The target is an HTH luxR-type domain-containing protein from Pedobacter.

Target sequence: MMNEPKIKSALYTKMPAELRRVKIFSSRELEILRLLAEGLDSKQIGEVLYLSTLTVRKHRQNMQIRHRCSNTAALISFAFRSGFLT

Starting nanobody, numbered sequentially along the chain: QVQLQESGGGLVQAGGSLRLTCALSERISRFKSLGWFRQPPGKEREFVASLLVNRPFTHYTDSVKGRFTISRDNAENTLYLQMNSLKTEDTAVYYCAARATGPRDPDDFITYWGQGTQVTVSS

A model of the two together, with the target as the first chain:
Amino acid sequence: MMNEPKIKSALYTKMPAELRRVKIFSSRELEILRLLAEGLDSKQIGEVLYLSTLTVRKHRQNMQIRHRCSNTAALISFAFRSGFLT
Amino acid sequence: QVQLQESGGGLVQAGGSLRLTCALSERISRFKSLGWFRQPPGKEREFVASLLVNRPFTHYTDSVKGRFTISRDNAENTLYLQMNSLKTEDTAVYYCAARATGPRDPDDFITYWGQGTQVTVSS
């Protein structure tokens, strides 16, 4: 059973489960990707978003693992090719 | 002891403008970033805008881009938020914030908060 209080968007709960699995980046992840593309490192992104540096590093690592990207440049390139960055 | 004090809030009609001011008790150069947050009625505090102290970089939440401008005056130890084209959904208590490196670990941060100033946008 889906836990509706944990889902931030009513539109997201109406998506078929298969489409939710192909959602590539969360809003937070996209925010971090945009800042990475601006040339900020994890500490600076933490300074900008009021997150800890560790939290930012975990987001970056999780995205790299999930999308099989060996480094940040590959991750950013993937995000541009996929249409998530412009 | 770090103290932040907001001012400039008030009641304004939709489409109007306000300029918020945050006076800091310490020199801006002591901090890594300065920012504004807001707490709408019945909601959690949310990020609005920030700037890096040692790099010319600003960041805005999507809902305020193009309408709000964060800036600072180092000589006056003051942070500003210029709010234009205000909407009723901008109604909130606005807080300024400052972040410094923590005393034990340079990767840790300490965040200092102001007491807040009320902004009410009427239609």

Every structure and binding outcome described here is a computational prediction, not a measurement.

The first mutant changes Ala97 to Val in the nanobody's CDR3, and predicted affinity is about the same. Alanine rests against the target's Tyr50 and hydrogen-bonds to it through the backbone. Valine keeps the contact without that bond. The binder's Ser33 gains a hydrogen bond to Tyr50, while its Pro106 loses one to the target's Lys43. The starting design remains the running best.

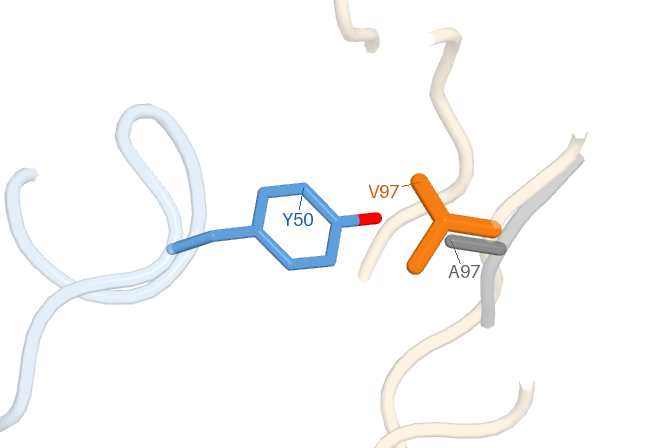
Ala97 to Val beside the target's Tyr50, with the old side chain gray, the new one orange and target residues blue. Here and below, any dashes link polar atoms that lie close in one sampled model; a bond that most other predictions lack is treated as absent in the text.

Changing Leu52 to His in CDR2 gives a predicted loss. Leucine lies against the target's Glu47 and Val48, whereas the histidine mutant cannot be placed reliably on the target. A polar ring may be a poor substitute for an aliphatic side chain next to valine. Leu52 stays.

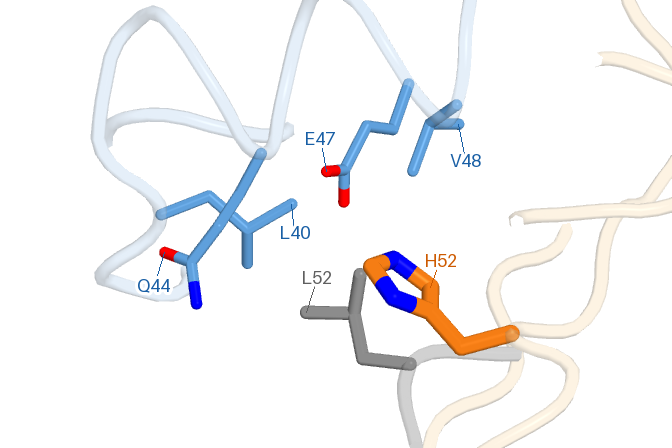
Leu52 to His, with the target's Leu40, Gln44, Glu47 and Val48.

A mutant combining Ser33 to His in CDR1, Ser50 to Ile in CDR2 and Asp107 to Ser in CDR3 is predicted to bind worse. In the running best, Ser33 and Ser50 hydrogen-bond to the target's backbone at Glu47 and Val48, respectively, and Asp107 forms a salt bridge with its Arg57. The edits remove both serine hydroxyls and the negative charge. The resulting binding mode is uncertain, no single edit can be blamed, and none is kept.

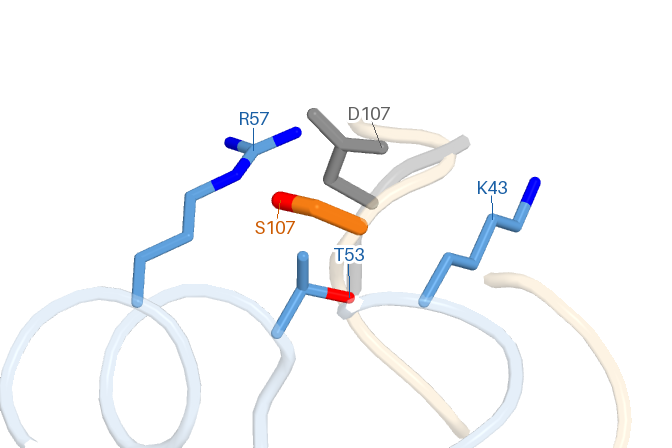
Asp107 to Ser, laid onto the earlier design's pose, with the target's Lys43, Thr53 and Arg57.

With Ala97 to Pro in CDR3, predicted affinity is higher. Proline keeps both the contact and the backbone hydrogen bond with the target's Tyr50, although the binder's Pro106 loses its bond to the target's Lys43. The contacts do not explain the gain, but proline's ring may help by restraining the base of the loop. This mutant becomes the running best.

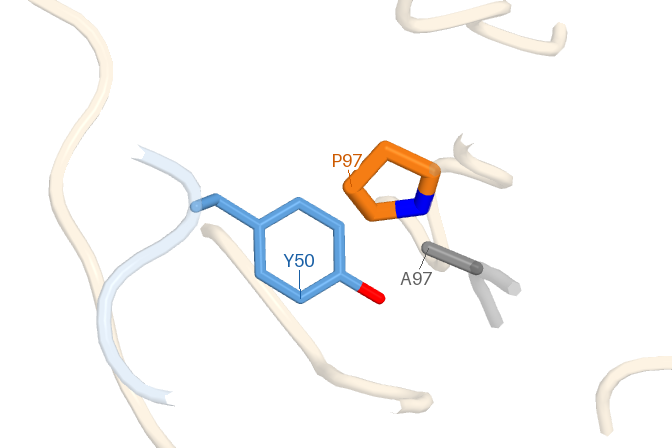
Ala97 to Pro beside the target's Tyr50.

Making Ser33 to Thr and Gly35 to Phe in CDR1, along with Phe57 to His in CDR2, brings a large predicted loss. Ser33 sits against the target's Glu47, the backbone of Gly35 bonds to its Tyr50, and Phe57 covers its Leu35, Glu38, Leu40 and Val48. No dependable arrangement emerges for the mutant. Crowding at the two small positions could be responsible, as could a more polar ring on a largely hydrophobic patch. All three edits are dropped.

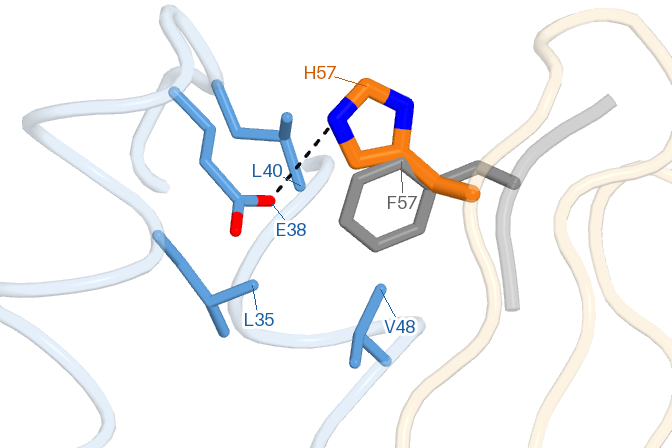
Phe57 to His, with the target's Leu35, Glu38, Leu40 and Val48.

The mutant with Thr111 to Asp in CDR3 is predicted to bind much better. Threonine only grazes the target's Tyr50 in the running best, while aspartate settles against it. Backbone hydrogen bonds also appear from the binder's Ser33, Pro106 and Asp107 to the target's Tyr50, Lys43 and Thr53, respectively. Aspartate forms no salt bridge with the target, so the benefit may come from better seating of the loops. The edit joins Pro97 in the running best.

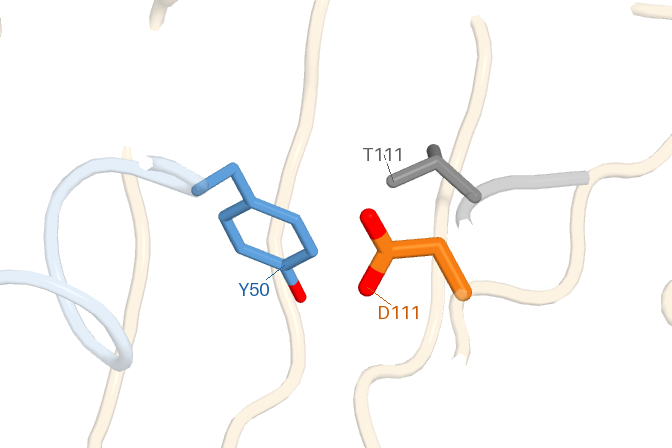
Thr111 to Asp beside the target's Tyr50.

Together, Lys32 to Arg in CDR1 and Asn54 to Arg and Arg55 to Lys in CDR2 yield a predicted gain. Arg32 keeps lysine's contact with the target's Glu47 and adds a salt bridge to it, though it also comes near the target's positively charged Lys43. Lys55 lies against the target's Leu40, which the old arginine only brushed. Position 54 has no lasting target contact with either residue. The new contacts are plausible contributors, but credit cannot be divided, and all three edits pass into the running best.

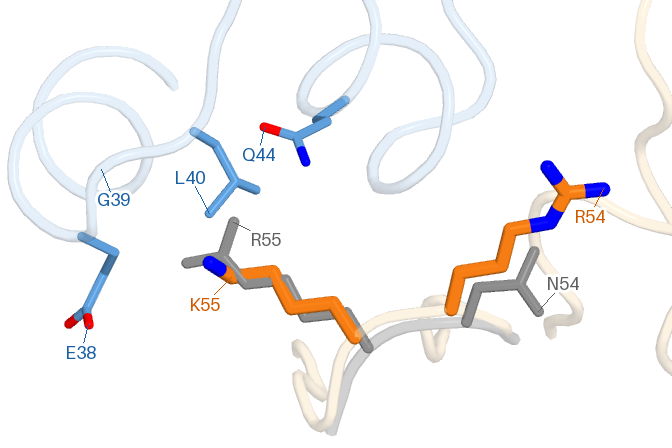
Arg55 to Lys and Asn54 to Arg, with the target's Glu38, Gly39, Leu40 and Gln44.

Predicted affinity is much lower after Arg99 to Ser in CDR3. Arginine lies along the target's Tyr50 and hydrogen-bonds to the backbone of its Gly46 and Leu51, while serine holds no steady contact. The nanobody shifts, bringing its Ile110 onto Tyr50 as its Ser33 and Pro97 lose their backbone bonds to that residue. Arginine's reach and hydrogen-bond donors appear to anchor the whole arrangement, and it is retained.

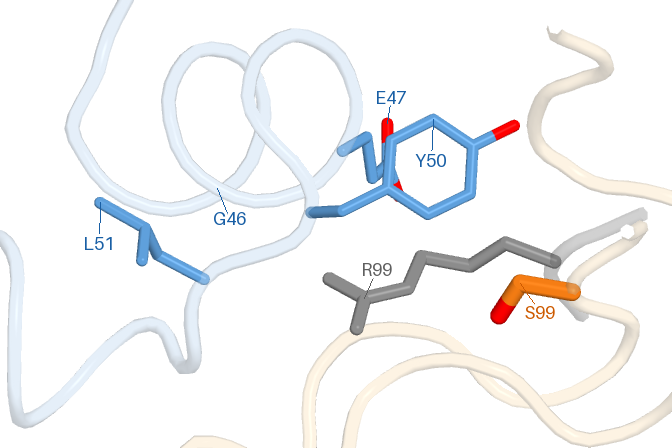
Arg99 to Ser, with the target's Gly46, Glu47, Tyr50 and Leu51.

For Arg32 to His in CDR1, the result is a predicted loss. Histidine still touches the target's Glu47, but the salt bridge is gone, as is the contact of the binder's His59 with the target's Glu31. Giving up a polar bond to Glu47 with nothing in its place may account for this. The running best keeps arginine.

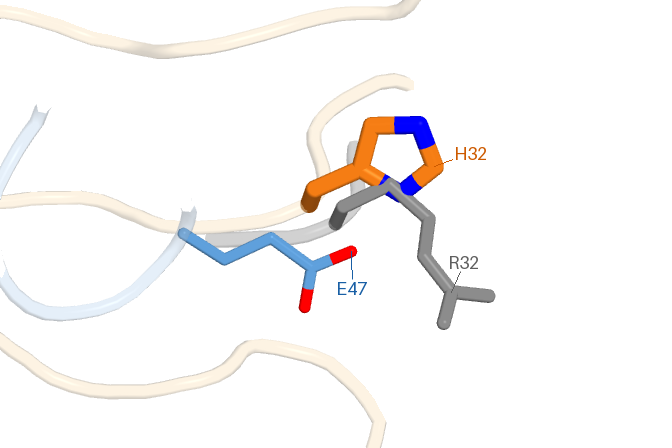
Arg32 to His beside the target's Glu47.

A mutant carrying Leu34 to Lys in CDR1 is predicted to bind worse. Both residues make only glancing contact with the target's Tyr50, so the contacts offer no explanation. This position commonly faces the core of a nanobody, where a charge could unsettle the loop. Leucine is kept.

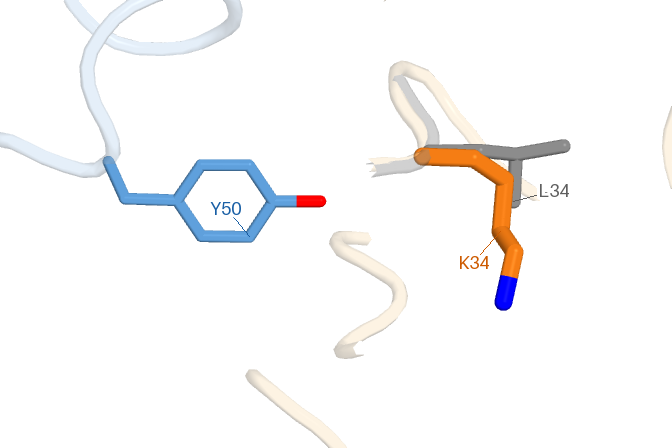
Leu34 to Lys near the target's Tyr50.

Changing Arg32 to Asn in CDR1 leaves predicted affinity essentially unchanged. Asparagine stays against the target's Glu47, replaces the salt bridge with a hydrogen bond, and no longer puts a positive charge near the target's Lys43. Alongside the histidine result, this suggests that a polar bond to Glu47 matters more than charge itself. The running best still carries Arg32.

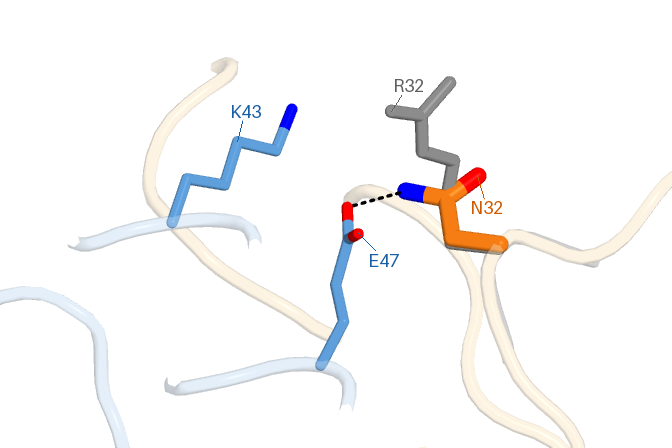
Arg32 to Asn, with the target's Lys43 and Glu47.

Reverting Pro97 to Ala in CDR3 makes no appreciable difference to predicted affinity. Both residues touch the target's Tyr50 and bond to it through the backbone. Proline's earlier advantage is not evident here, perhaps because the edits added since then steady the interface without it. Pro97 stays in the running best.

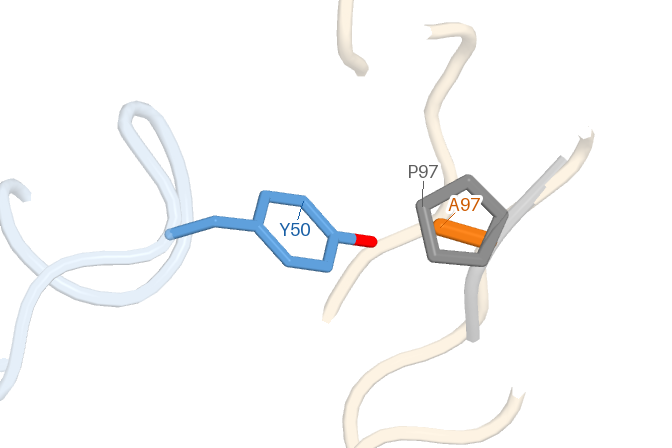
Pro97 to Ala beside the target's Tyr50.

With Ser33 to Ala in CDR1, Leu52 to Tyr in CDR2 and Pro106 to Met in CDR3, predicted affinity is far lower. Alanine loses serine's hydrogen bonds to the target's Glu47 and Tyr50, tyrosine touches its Val48 but no longer Glu47, and methionine gives up the backbone bond to its Lys43. The binder's framework residues Phe37 and Phe47 find new contacts, but its Gly35 and Ser50 lose their hydrogen bonds to the target. The interface seems broadly disturbed, with no one edit identifiable as the cause, and the mutant is discarded.

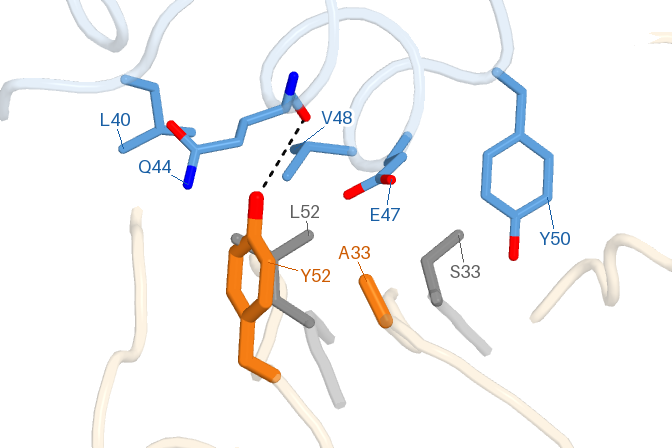
Leu52 to Tyr and Ser33 to Ala, with the target's Leu40, Gln44, Glu47, Val48 and Tyr50.

On its own, Ser33 to Ile in CDR1 produces a large predicted loss. Serine hydrogen-bonds to the backbone of the target's Glu47 and uses its own backbone to bond to the target's Tyr50. With isoleucine, the nanobody's position on the target is uncertain. A bulkier side chain with no hydroxyl probably cannot fit this close, polar site. Serine remains.

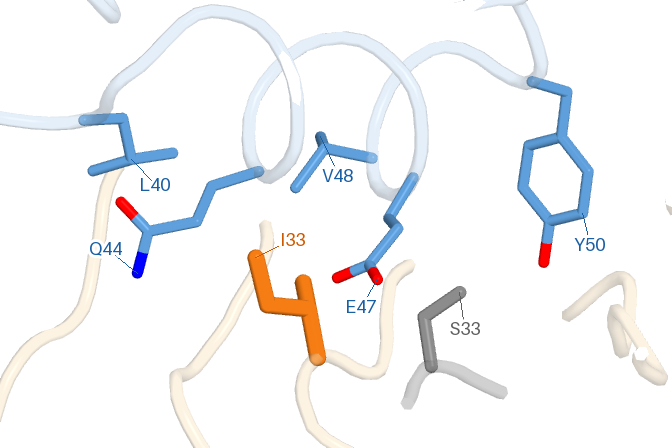
Ser33 to Ile, with the target's Leu40, Gln44, Glu47, Val48 and Tyr50.

Predicted affinity is lower for Ala98 to Arg in CDR3. Neither residue does more than skim the target's Tyr50, and the binder's Phe109 loses contact with the target's Gly46. The long, charged side chain gains no partner on the target and may disturb the loop indirectly. The edit is not kept.

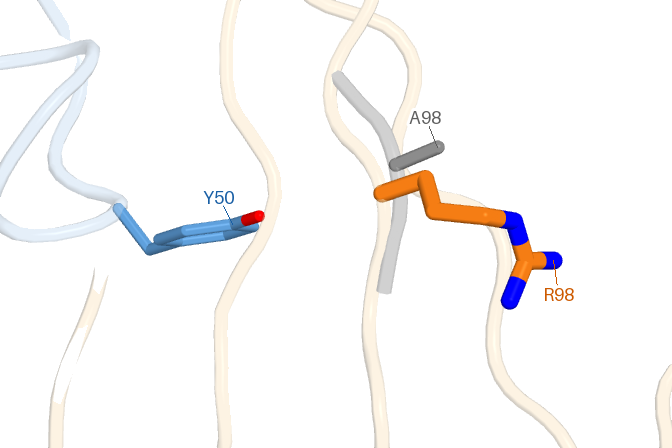
Ala98 to Arg near the target's Tyr50.

The mutant with Ser33 to Phe in CDR1 is predicted to bind far worse. The ring lies against the target's Val48 and Tyr50, but serine's hydrogen bonds vanish. The binder's Phe109, Asp111 and Trp113 gain contacts, while its Gly35, Leu52 and His59 lose interactions with the target's Tyr50, Glu47 and Glu31, respectively. As with isoleucine, hydrophobic bulk seems unable to replace a small hydrogen-bonding residue. The running best is unchanged.

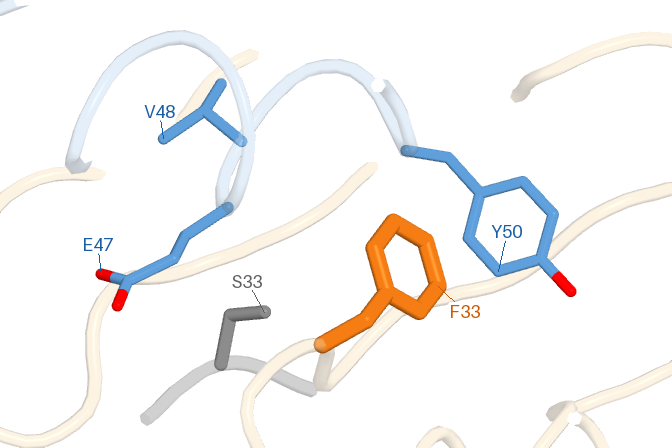
Ser33 to Phe, with the target's Glu47, Val48 and Tyr50.

Combining Arg32 to Pro in CDR1 with Asp107 to Tyr and Phe109 to Tyr in CDR3 gives a predicted loss. Pro32 still touches the target's Glu47, and Tyr107 rests against its Lys43 and Thr53, but the salt bridges to its Glu47 and Arg57 disappear. Tyr109 adds a hydrogen bond to the target's Glu47 while losing contact with its Lys43 and Gly46. The binder's Asp111 also slips from the target's Tyr50. The lost charge pairs may outweigh the new bond, though the edits cannot be judged separately. None is carried forward.

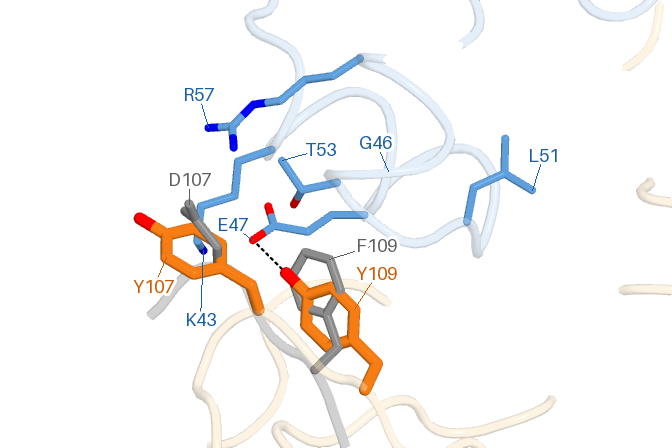
Phe109 to Tyr and Asp107 to Tyr, with the target's Lys43, Gly46, Glu47, Leu51, Thr53 and Arg57.

The best design overall carries Lys32 to Arg, Asn54 to Arg, Arg55 to Lys, Ala97 to Pro and Thr111 to Asp. It is predicted to bind far better than the starting nanobody, with a confidently modelled interface.

Best design: QVQLQESGGGLVQAGGSLRLTCALSERISRFRSLGWFRQPPGKEREFVASLLVRKPFTHYTDSVKGRFTISRDNAENTLYLQMNSLKTEDTAVYYCPARATGPRDPDDFIDYWGQGTQVTVSS

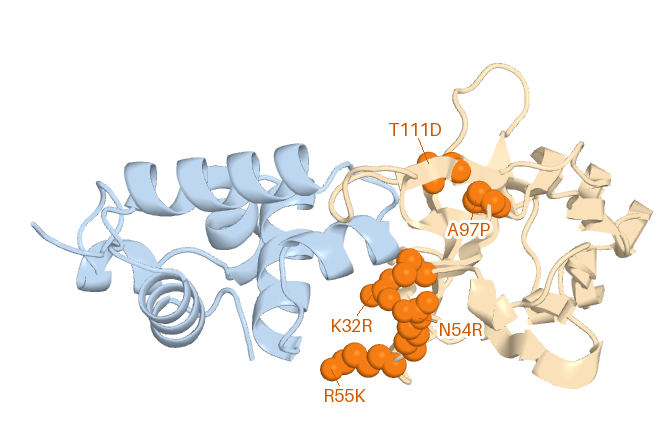
The whole final complex, with the target pale blue, the binder pale orange and side chains that differ from the start as orange spheres.

The predictions favor a binder that surrounds the target's Tyr50 and hydrogen-bonds to the backbone of the neighboring helix end and loop. Binder position 33 calls for a small serine, and position 99 for a long hydrogen-bond donor such as arginine. Aspartate is favored over threonine at 111, and proline or alanine serves at 97. At 32, arginine or asparagine supplies a polar bond to the target's Glu47.

On the target's hydrophobic patch of Leu35, Leu40 and Val48, the favored design places Leu52, Lys55, Phe57 and His59, the last also bonding to the target's Glu31. It retains Gly35 and Phe37 by the target's Tyr50, Ser50 by its Val48, Pro106 and Phe109 by its Lys43, and Asp107 opposite its Arg57. Apart from Leu52, these choices rest on modelled contacts or combined edits, so their individual importance is less certain.

The predictions argue against hydrophobic bulk at binder position 33, a short side chain at 99, histidine at 32 or 52, and long, positively charged residues at 34 or 98. Across the interface, they favor preserving the existing hydrogen bonds over trading them for extra hydrophobic contact.